# Fitting an antibody to the surface of Kbp

How does a binder grip a surface where charged side chains lie among tyrosines and aliphatic groups? Covering nonpolar atoms releases water, but covering a charge is costly unless it finds a partner. That is the problem at this site on the potassium binding protein Kbp. All structures and effects here come from computed models of the interface, not from experiment.

The target: MGLFDFVKDAGEKILDAFAGNAHAQGTAIEDSLKKQGIPGADKVKVEVNGDKAVVTGEGLTQEEKEKILVAAGNIKGISSVDDKVVTDAPAANESDYYTVKSGDTLSAISKSVYGDANQYNKIFEANKPMLSHPDKIYPGQKLRIPQ

Our starting antibody Fv: VH: EVQLVESGGGLIQPGGSLRLSCVVSGFTISNYAMSWIRQAPGKGLEWVSVISVSGSTDYADSVKGRFTISRDSSQNTLYLQMNSLRAEDTAVYYCARLWGSKGAWGQGTLVTVSS VL: DIQMTQSPSPLSASVGDRVTITCQASQDILGFLNWYQQKPGKAPKLLIHDADVLQAGVPSRFSGSGSGTDFTFTISSLQPEDIATYYCQQRYDYPFTFGGGTKVEIK

Modelled complex:
């Protein structure tokens, strides 16, 4: 729970078409989450206030919440996400997070966190379906790093 | 609360052996790469060894063949077996998780190798 | 092995000064670099991870920057409690080597 920071100029360009319309921008993020197939996307509402996304919802697992918050924050134009999502159980097994830098691969990140580059699929699965492929990460993208 | 507590240090003659232990609470050590780092008196920090999540290990050249890192997941404890000890192995030994925002160190245990 | 060259080796400054410490890697380490503060008799304390990310609870006067081979650690306004030795460490490839350290003293 709390405020998550994101790189504003990185990510999918869906908000530009709705510049000046906070409600439409919130709806665009919601629609993007559903189109990506993010689990629990139908249980959340997103409100955009400037470059901040406020995410509310209930009846989600911790993993569903984390995937939603990360996917919403990785939308271009969002610099922070305010987590107002209520989960069914107390927060347990919370992920760490990592912001991709130029030249990174999931294998390099895996080596850094787990000591083994071959554990990259663990990171991929923690960020699926936002990530469609292990090689499709970009500078400024925030990723979940699971235990 | 994350806590790492090293023990097993002491005074030993050159050629001797010691086994260091690091008891961890607040996280499961098998979920992270875990390292030993040492610091000789008045000197800088030197990375010694790692055990990965998969259990593979690596060592600094200065200790290869003499030191063995291991862990016991049921006791959440990291070990460093130190054999054929030399004067230059004299240091405070720290166990650590070196991953990003989750970085955490113990308070260290002193190993003195002296005649 | 990746060598980490840290400078200056000792550093004296006055309270309120801007302090800059640099760390240079012998090869590209991307952004996998940590900065630590160590006071005498204590374990190192992580201040900055991944080159520029401040640990929770660390005062905002501390900052880091850089990528690739050249990294900078800055204390914007030195305080008396910042007397310590500071280390960089690369986390790109094993062994995860450290810089030689910079002892910061108050004039």
């Amino acid at each position: 729970m709390g405020l998550f920071d994101f790189v504003k100029d990185a990510g999918e360009k869906i908000l530009d078409a709705f510049a000046g319309n906070a409600h439409a921008q919130g709806t665009a993020i919601e629609d993007s989450l559903k189109k990506q197939g993010i689990p629990g996307a139908d249980k959340v509402k997103v409100e955009v206030n400037g470059d901040k996304a406020v995410v509310t919802g209930e009846g989600l697992t911790q993993e569903e919440k984390e995937k939603i918050l990360v996917a919403a924050g990785n939308i271009k134009g969002i610099s922070s996400v305010d987590d107002k999502v209520v989960t069914d159980a107390p927060a347990a097994n919370e992920s760490d997070y990592y912001t991709v830098k130029s030249g990174d691969t999931l294998s390099a990140i895996s080596k850094s966190v787990y000591g083994d580059a071959n554990q990259y699929n663990k990171i991929f699965e923690a960020n699926k379906p936002m990530l469609s492929h292990p090689d499709k990460i970009y500078p400024g993208q925030k990723l979940r790093i699971p235990q | 609360e994350v806590q790492l507590v090293e023990s097993g240090g002491g005074l030993i003659q050159p050629g001797g052996s010691l086994r260091l232990s690091c008891v961890v609470s607040g996280f499961t050590i098998s979920n992270y790469a875990m390292s030993w780092i040492r610091q000789a008196p008045g000197k800088g920090l030197e990375w010694v060894s790692v055990i990965s999540v998969s259990g593979s290990t690596d060592y600094a050249d200065s200790v290869k063949g003499r030191f063995t890192i291991s862990r016991d997941s049921s006791q959440n404890t990291l070990y460093l077996q130190m054999n054929s000890l030399r004067a230059e192995d004299t240091a405070v030994y720290y166990c650590a998780r070196l991953w990003g925002s989750k970085g955490a160190w113990g308070q260290g245990t002193l190993v003195t190798v002296s005649s | 092995d990746i060598q980490m060259t840290q400078s200056p080796s000792p550093l004296s400054a006055s309270v309120g000064d801007r302090v800059t410490i640099t760390c240079q890697a012998s090869q590209d380490i991307l952004g996998f670099l940590n900065w630590y503060q160590q006071k005498p008799g204590k374990a190192p304390k992580l201040l900055i991870h991944d080159a520029d990310v401040l640990q929770a609870g660390v005062p905002s006067r501390f900052s880091g920057s850089g990528s690739g081979t050249d990294f900078t650690f800055t204390i914007s306004s030195l305080q008396p409690e910042d007397i310590a030795t500071y280390y960089c460490q690369q986390r790109y490839d094993y062994p995860f080597t450290f810089g030689g350290g910079t002892k910061v003293e108050i004039k």

Numbering is sequential along each chain. Antibody residues are marked VH or VL, and unmarked residues belong to Kbp. Each round modifies the parent sequence, the best design so far, and is compared with it.

## Round 1: VH S54I

VH S54I is predicted to weaken binding sharply. The CDR-H2 serine hydrogen-bonds to D116, and with isoleucine no reliable pose emerges. Replacing a hydroxyl with a branched hydrocarbon probably deprives that carboxylate of a partner. We keep the parent sequence.

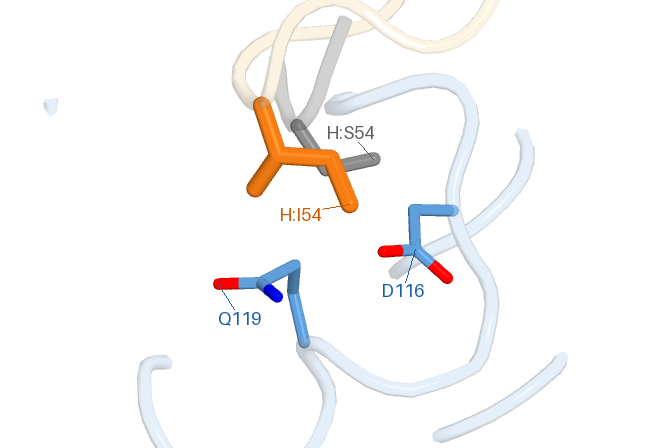
VH S54I near D116 and Q119, with the old side chain gray, the new one orange and target residues blue, as in all close-ups. Each close-up shows one of several predicted models, with close polar atoms joined by dashes; only those that persist from model to model count as bonds in the text.

## Round 2: VH S52R+W99N+S101H

Predicted binding is much weaker with VH S52R+W99N+S101H, which we discard. In the parent sequence, VH S52 rests on G115, VH W99 and VH S101 hydrogen-bond to D96, and the tryptophan also covers Y98, S112, V113 and I145. The variant has no dependable pose. Losing the large ring may matter, but we cannot separate the three effects.

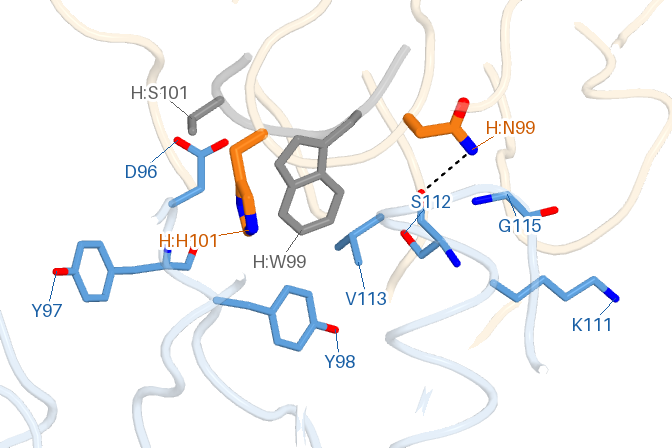
VH W99N+S101H with target residues including D96, Y98 and V113.

## Round 3: VL L30V+G31R+D52N

VL L30V+G31R+D52N is predicted to weaken binding greatly and is dropped. Originally VL L30 lies against G103, VL G31 grazes K101, and VL D52 forms a salt bridge with that lysine. No convincing pose remains. Removing an acid while adding a base near K101 is a plausible cause, though neither change is isolated.

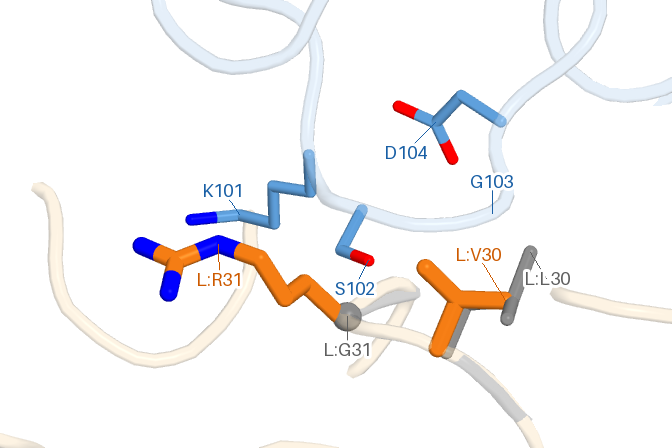
VL L30V+G31R beside K101 to D104, with the variant laid onto the earlier design's pose.

## Round 4: VH Y32S+V53Y and VL D93W

Combining VH Y32S+V53Y with VL D93W brings a large predicted loss of binding. VH Y32 brushes V113 and Q147, VH V53 packs against Y114 with a backbone-to-backbone hydrogen bond, and VL D93 pairs with K111. The variant cannot be placed confidently, perhaps through crowding or the missing charge. The parent sequence stands.

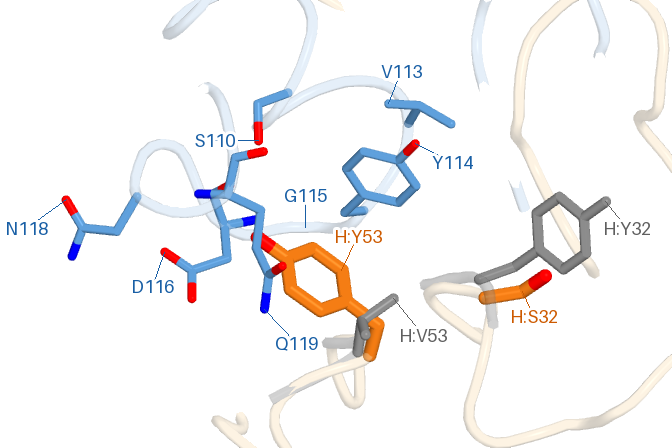
VH V53Y+Y32S near V113, Y114 and G115, with the variant superimposed on the earlier design's pose.

## Round 5: VH A33L

VH A33L is predicted to strengthen binding greatly. Alanine in CDR-H1 touches only Y114, while leucine also reaches G115, apparently filling spare room. Hydrogen bonds appear from VH Y32 to Q147, VH S52 to D116, and VL R91 to the S112 backbone, although VH W99 leaves Y98. This becomes the parent sequence.

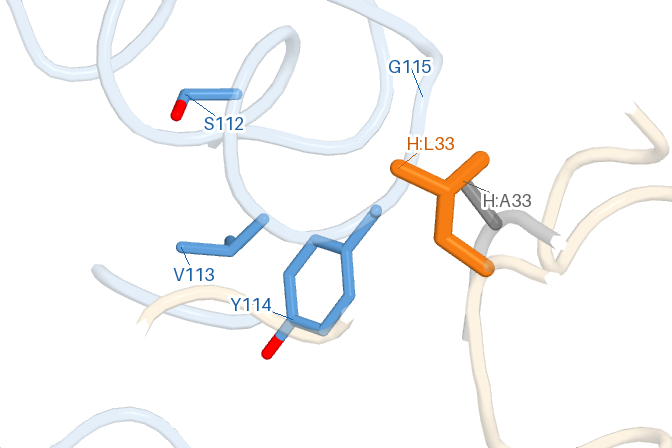
VH A33L beside target residues S112 to G115.

## Round 6: VH S52R

On its own, VH S52R is predicted to weaken binding severely, so we retain serine. That small residue sits against G115 and now bonds to D116, whereas arginine yields no trustworthy pose. A positive charge might seem to suit the aspartate, but the space is probably too tight.

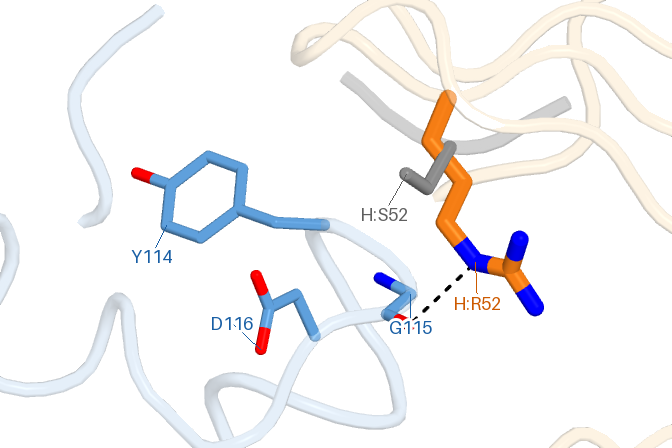
VH S52R beside Y114, G115 and D116.

## Round 7: VH W99P and VL L30G+V53S

We see weaker predicted binding for VH W99P with VL L30G+V53S, and set it aside. Tryptophan bonds to D96 and packs against D96, Y114, I145 and Q147, but proline merely skims V113. VL position 30 loses G103, and VL position 53 makes no lasting contact either way. A new backbone hydrogen bond between VH S54 and D116 seems insufficient to offset the lost packing.

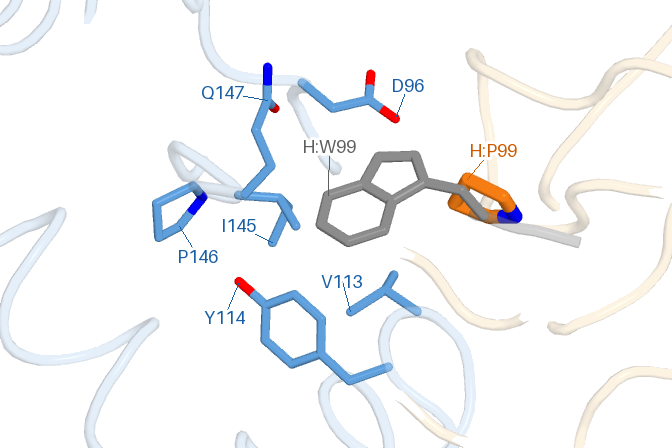
VH W99P with D96, V113, Y114 and I145 to Q147.

## Round 8: VH G100L

VH G100L is predicted to strengthen binding. This CDR-H3 glycine has no steady contact, while leucine packs against D96, V113 and I145, likely burying more nonpolar surface. VH K102 gains a salt bridge to D96 and VL R91 a backbone hydrogen bond to S112, while the bonds from VH S52 to D116 and VH S101 to D96 disappear. We carry the leucine forward.

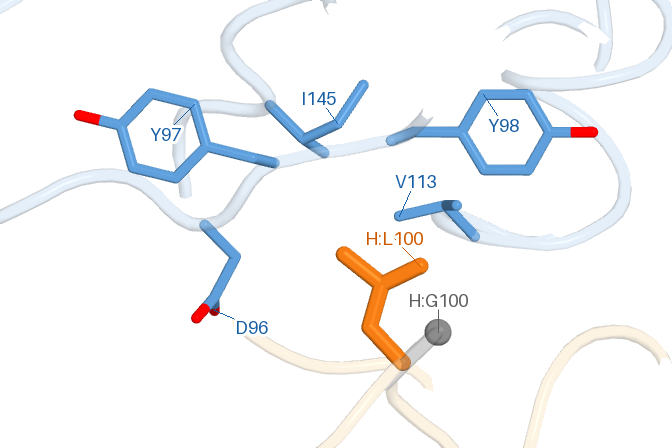
VH G100L with D96, Y97, Y98, V113 and I145.

## Round 9: VH W99M

VH W99M leaves predicted binding about the same. Tryptophan bonds to D96 and touches V113, Y114, I145, P146 and Q147, and methionine keeps only I145. Neighbours may compensate: VH S101 gains hydrogen bonds to D96, and VH K102 trades its salt bridge for a bond to the E94 backbone. The parent sequence is unchanged.

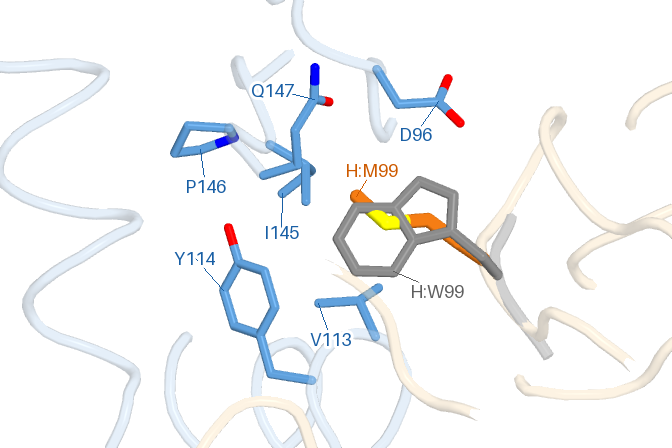
VH W99M among D96, V113, Y114 and I145 to Q147.

## Round 10: VH L98Q+W99F+G103D

Together, VH L98Q+W99F+G103D are predicted to strengthen binding, giving a new parent sequence. Phenylalanine lacks tryptophan's bond to D96 but still covers V113, Y114, I145 and Q147. VH position 98 only grazes V113 before and after, and VH position 103 makes no steady contact. VH S101 and VH K102 switch partners as they did with methionine. Combining those bonds with aromatic packing may help, but no single substitution can take the credit.

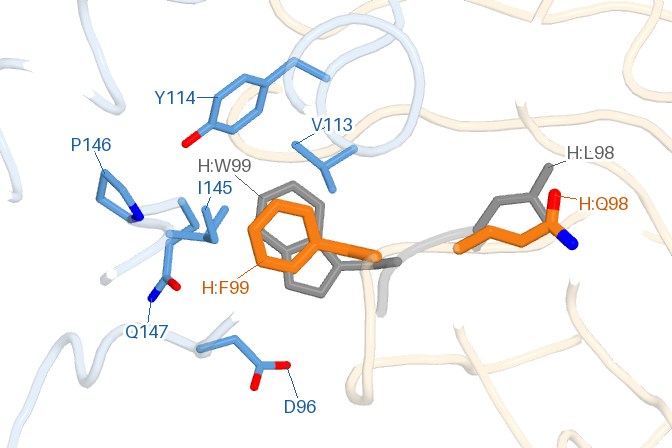
VH W99F+L98Q with target residues including V113, Y114 and I145.

## Round 11: VH F99D

With VH F99D, predicted binding weakens drastically and no credible pose survives. The ring that covered V113, Y114, I145 and Q147 gives way to a small acid, probably ill suited to this largely nonpolar patch beside the negative D96. Phenylalanine stays.

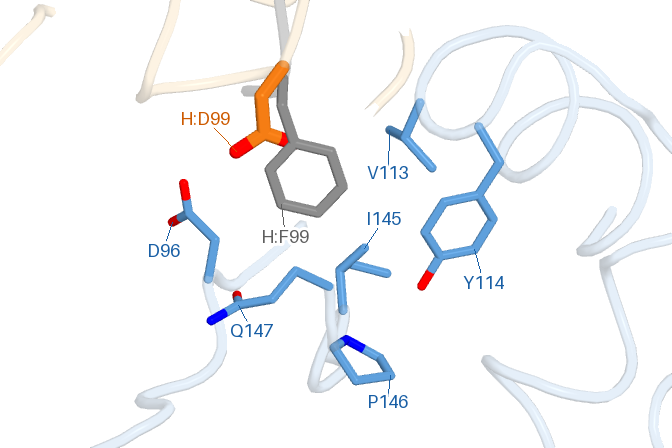
VH F99D near D96, V113, Y114 and I145, with the variant laid onto the earlier design's pose.

## Round 12: VL Y94V

Predicted binding is essentially unchanged by VL Y94V, which is not adopted. The CDR-L3 tyrosine packs against K111 and G115 and bonds to the G115 backbone, while valine only brushes K111. The contacts do not explain why losing them costs so little.

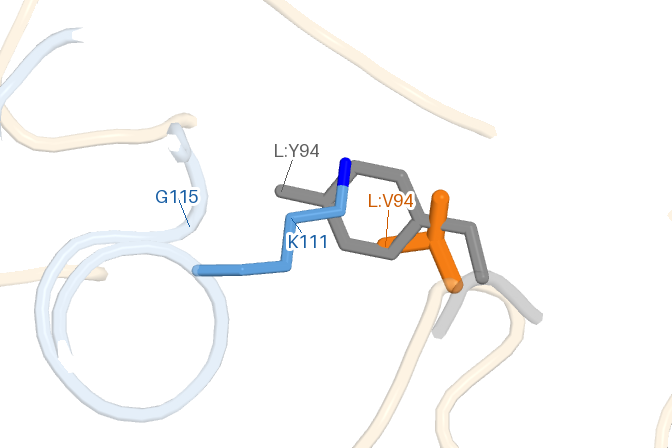
VL Y94V beside K111 and G115.

## Round 13: VL F32P

VL F32P is predicted to weaken binding. The CDR-L1 phenylalanine spans Y98, A108, I109 and S112, whereas proline scarcely reaches S112. VH S52 regains its bond to D116 and VH F99 touches D96, but these seemingly cannot replace the ring's coverage. We keep phenylalanine.

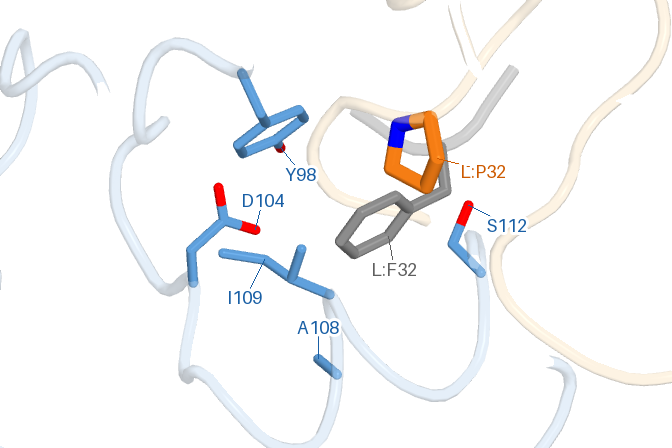
VL F32P with Y98, D104, A108, I109 and S112.

## Round 14: VH S52V and VL D50L+Y92P

Pairing VH S52V with VL D50L+Y92P is predicted to weaken binding substantially, and the parent sequence holds. Locally little changes: VH V52 still meets G115, VL L50 still meets Y98, and VL P92 grazes S112 as well as K111. However, VH L33 loses G115, and VH V53 loses its packing and backbone bond with Y114, despite new contacts from VH F99 to P146 and VH K102 to D96. Valine may displace CDR-H2, but the VL substitutions could also be responsible.

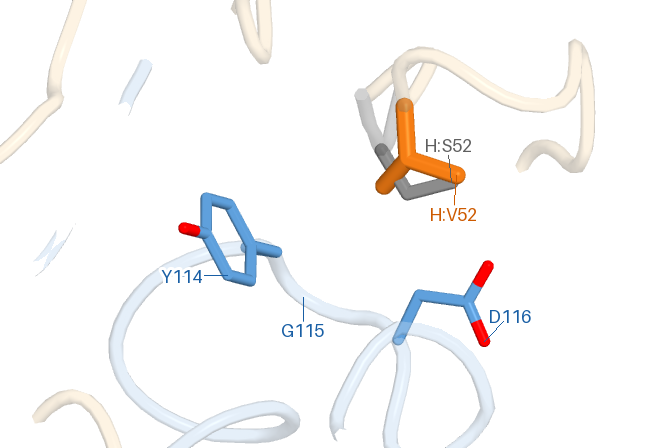
VH S52V beside Y114, G115 and D116.

## What Kbp asks of a binder

The best design comes from round 10 and carries VH A33L+L98Q+W99F+G100L+G103D. Its modelled interface is confident, and it is predicted to bind far more strongly than the starting Fv.

Its sequence: VH: EVQLVESGGGLIQPGGSLRLSCVVSGFTISNYLMSWIRQAPGKGLEWVSVISVSGSTDYADSVKGRFTISRDSSQNTLYLQMNSLRAEDTAVYYCARQFLSKDAWGQGTLVTVSS VL: DIQMTQSPSPLSASVGDRVTITCQASQDILGFLNWYQQKPGKAPKLLIHDADVLQAGVPSRFSGSGSGTDFTFTISSLQPEDIATYYCQQRYDYPFTFGGGTKVEIK

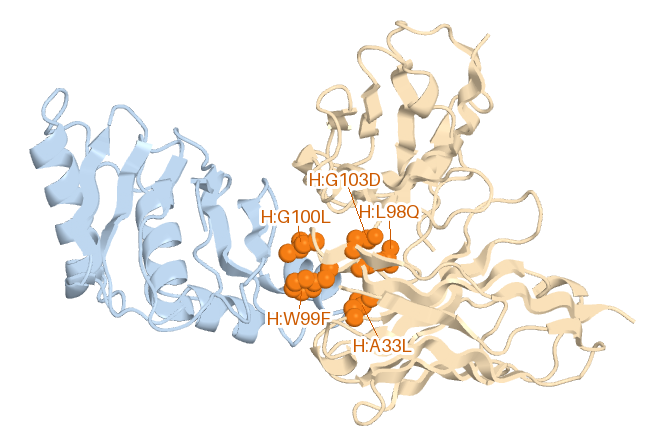
The whole final complex, with Kbp pale blue, the antibody pale orange and side chains that differ from the start as orange spheres.

The predictions favor nonpolar coverage: leucine at VH 33 against Y114 and G115, leucine at VH 100 against V113 and I145, and a sizeable hydrophobic residue at VH 99, where phenylalanine, tryptophan and methionine all serve. VL F32 supplies a ring over Y98, A108 and I109, while VL 94 tolerates something smaller.

Around that packing, they favor serines at VH 52 and VH 54 beside G115 and D116, with the backbone bond from VH V53 to Y114 intact. The best design also keeps VH S101 bonded to D96, and VL D52 and VL D93 paired with K101 and K111, though these were changed only in combinations. The models argue against arginine at VH 52, isoleucine at VH 54, an acid at VH 99, and proline in place of the VL 32 ring.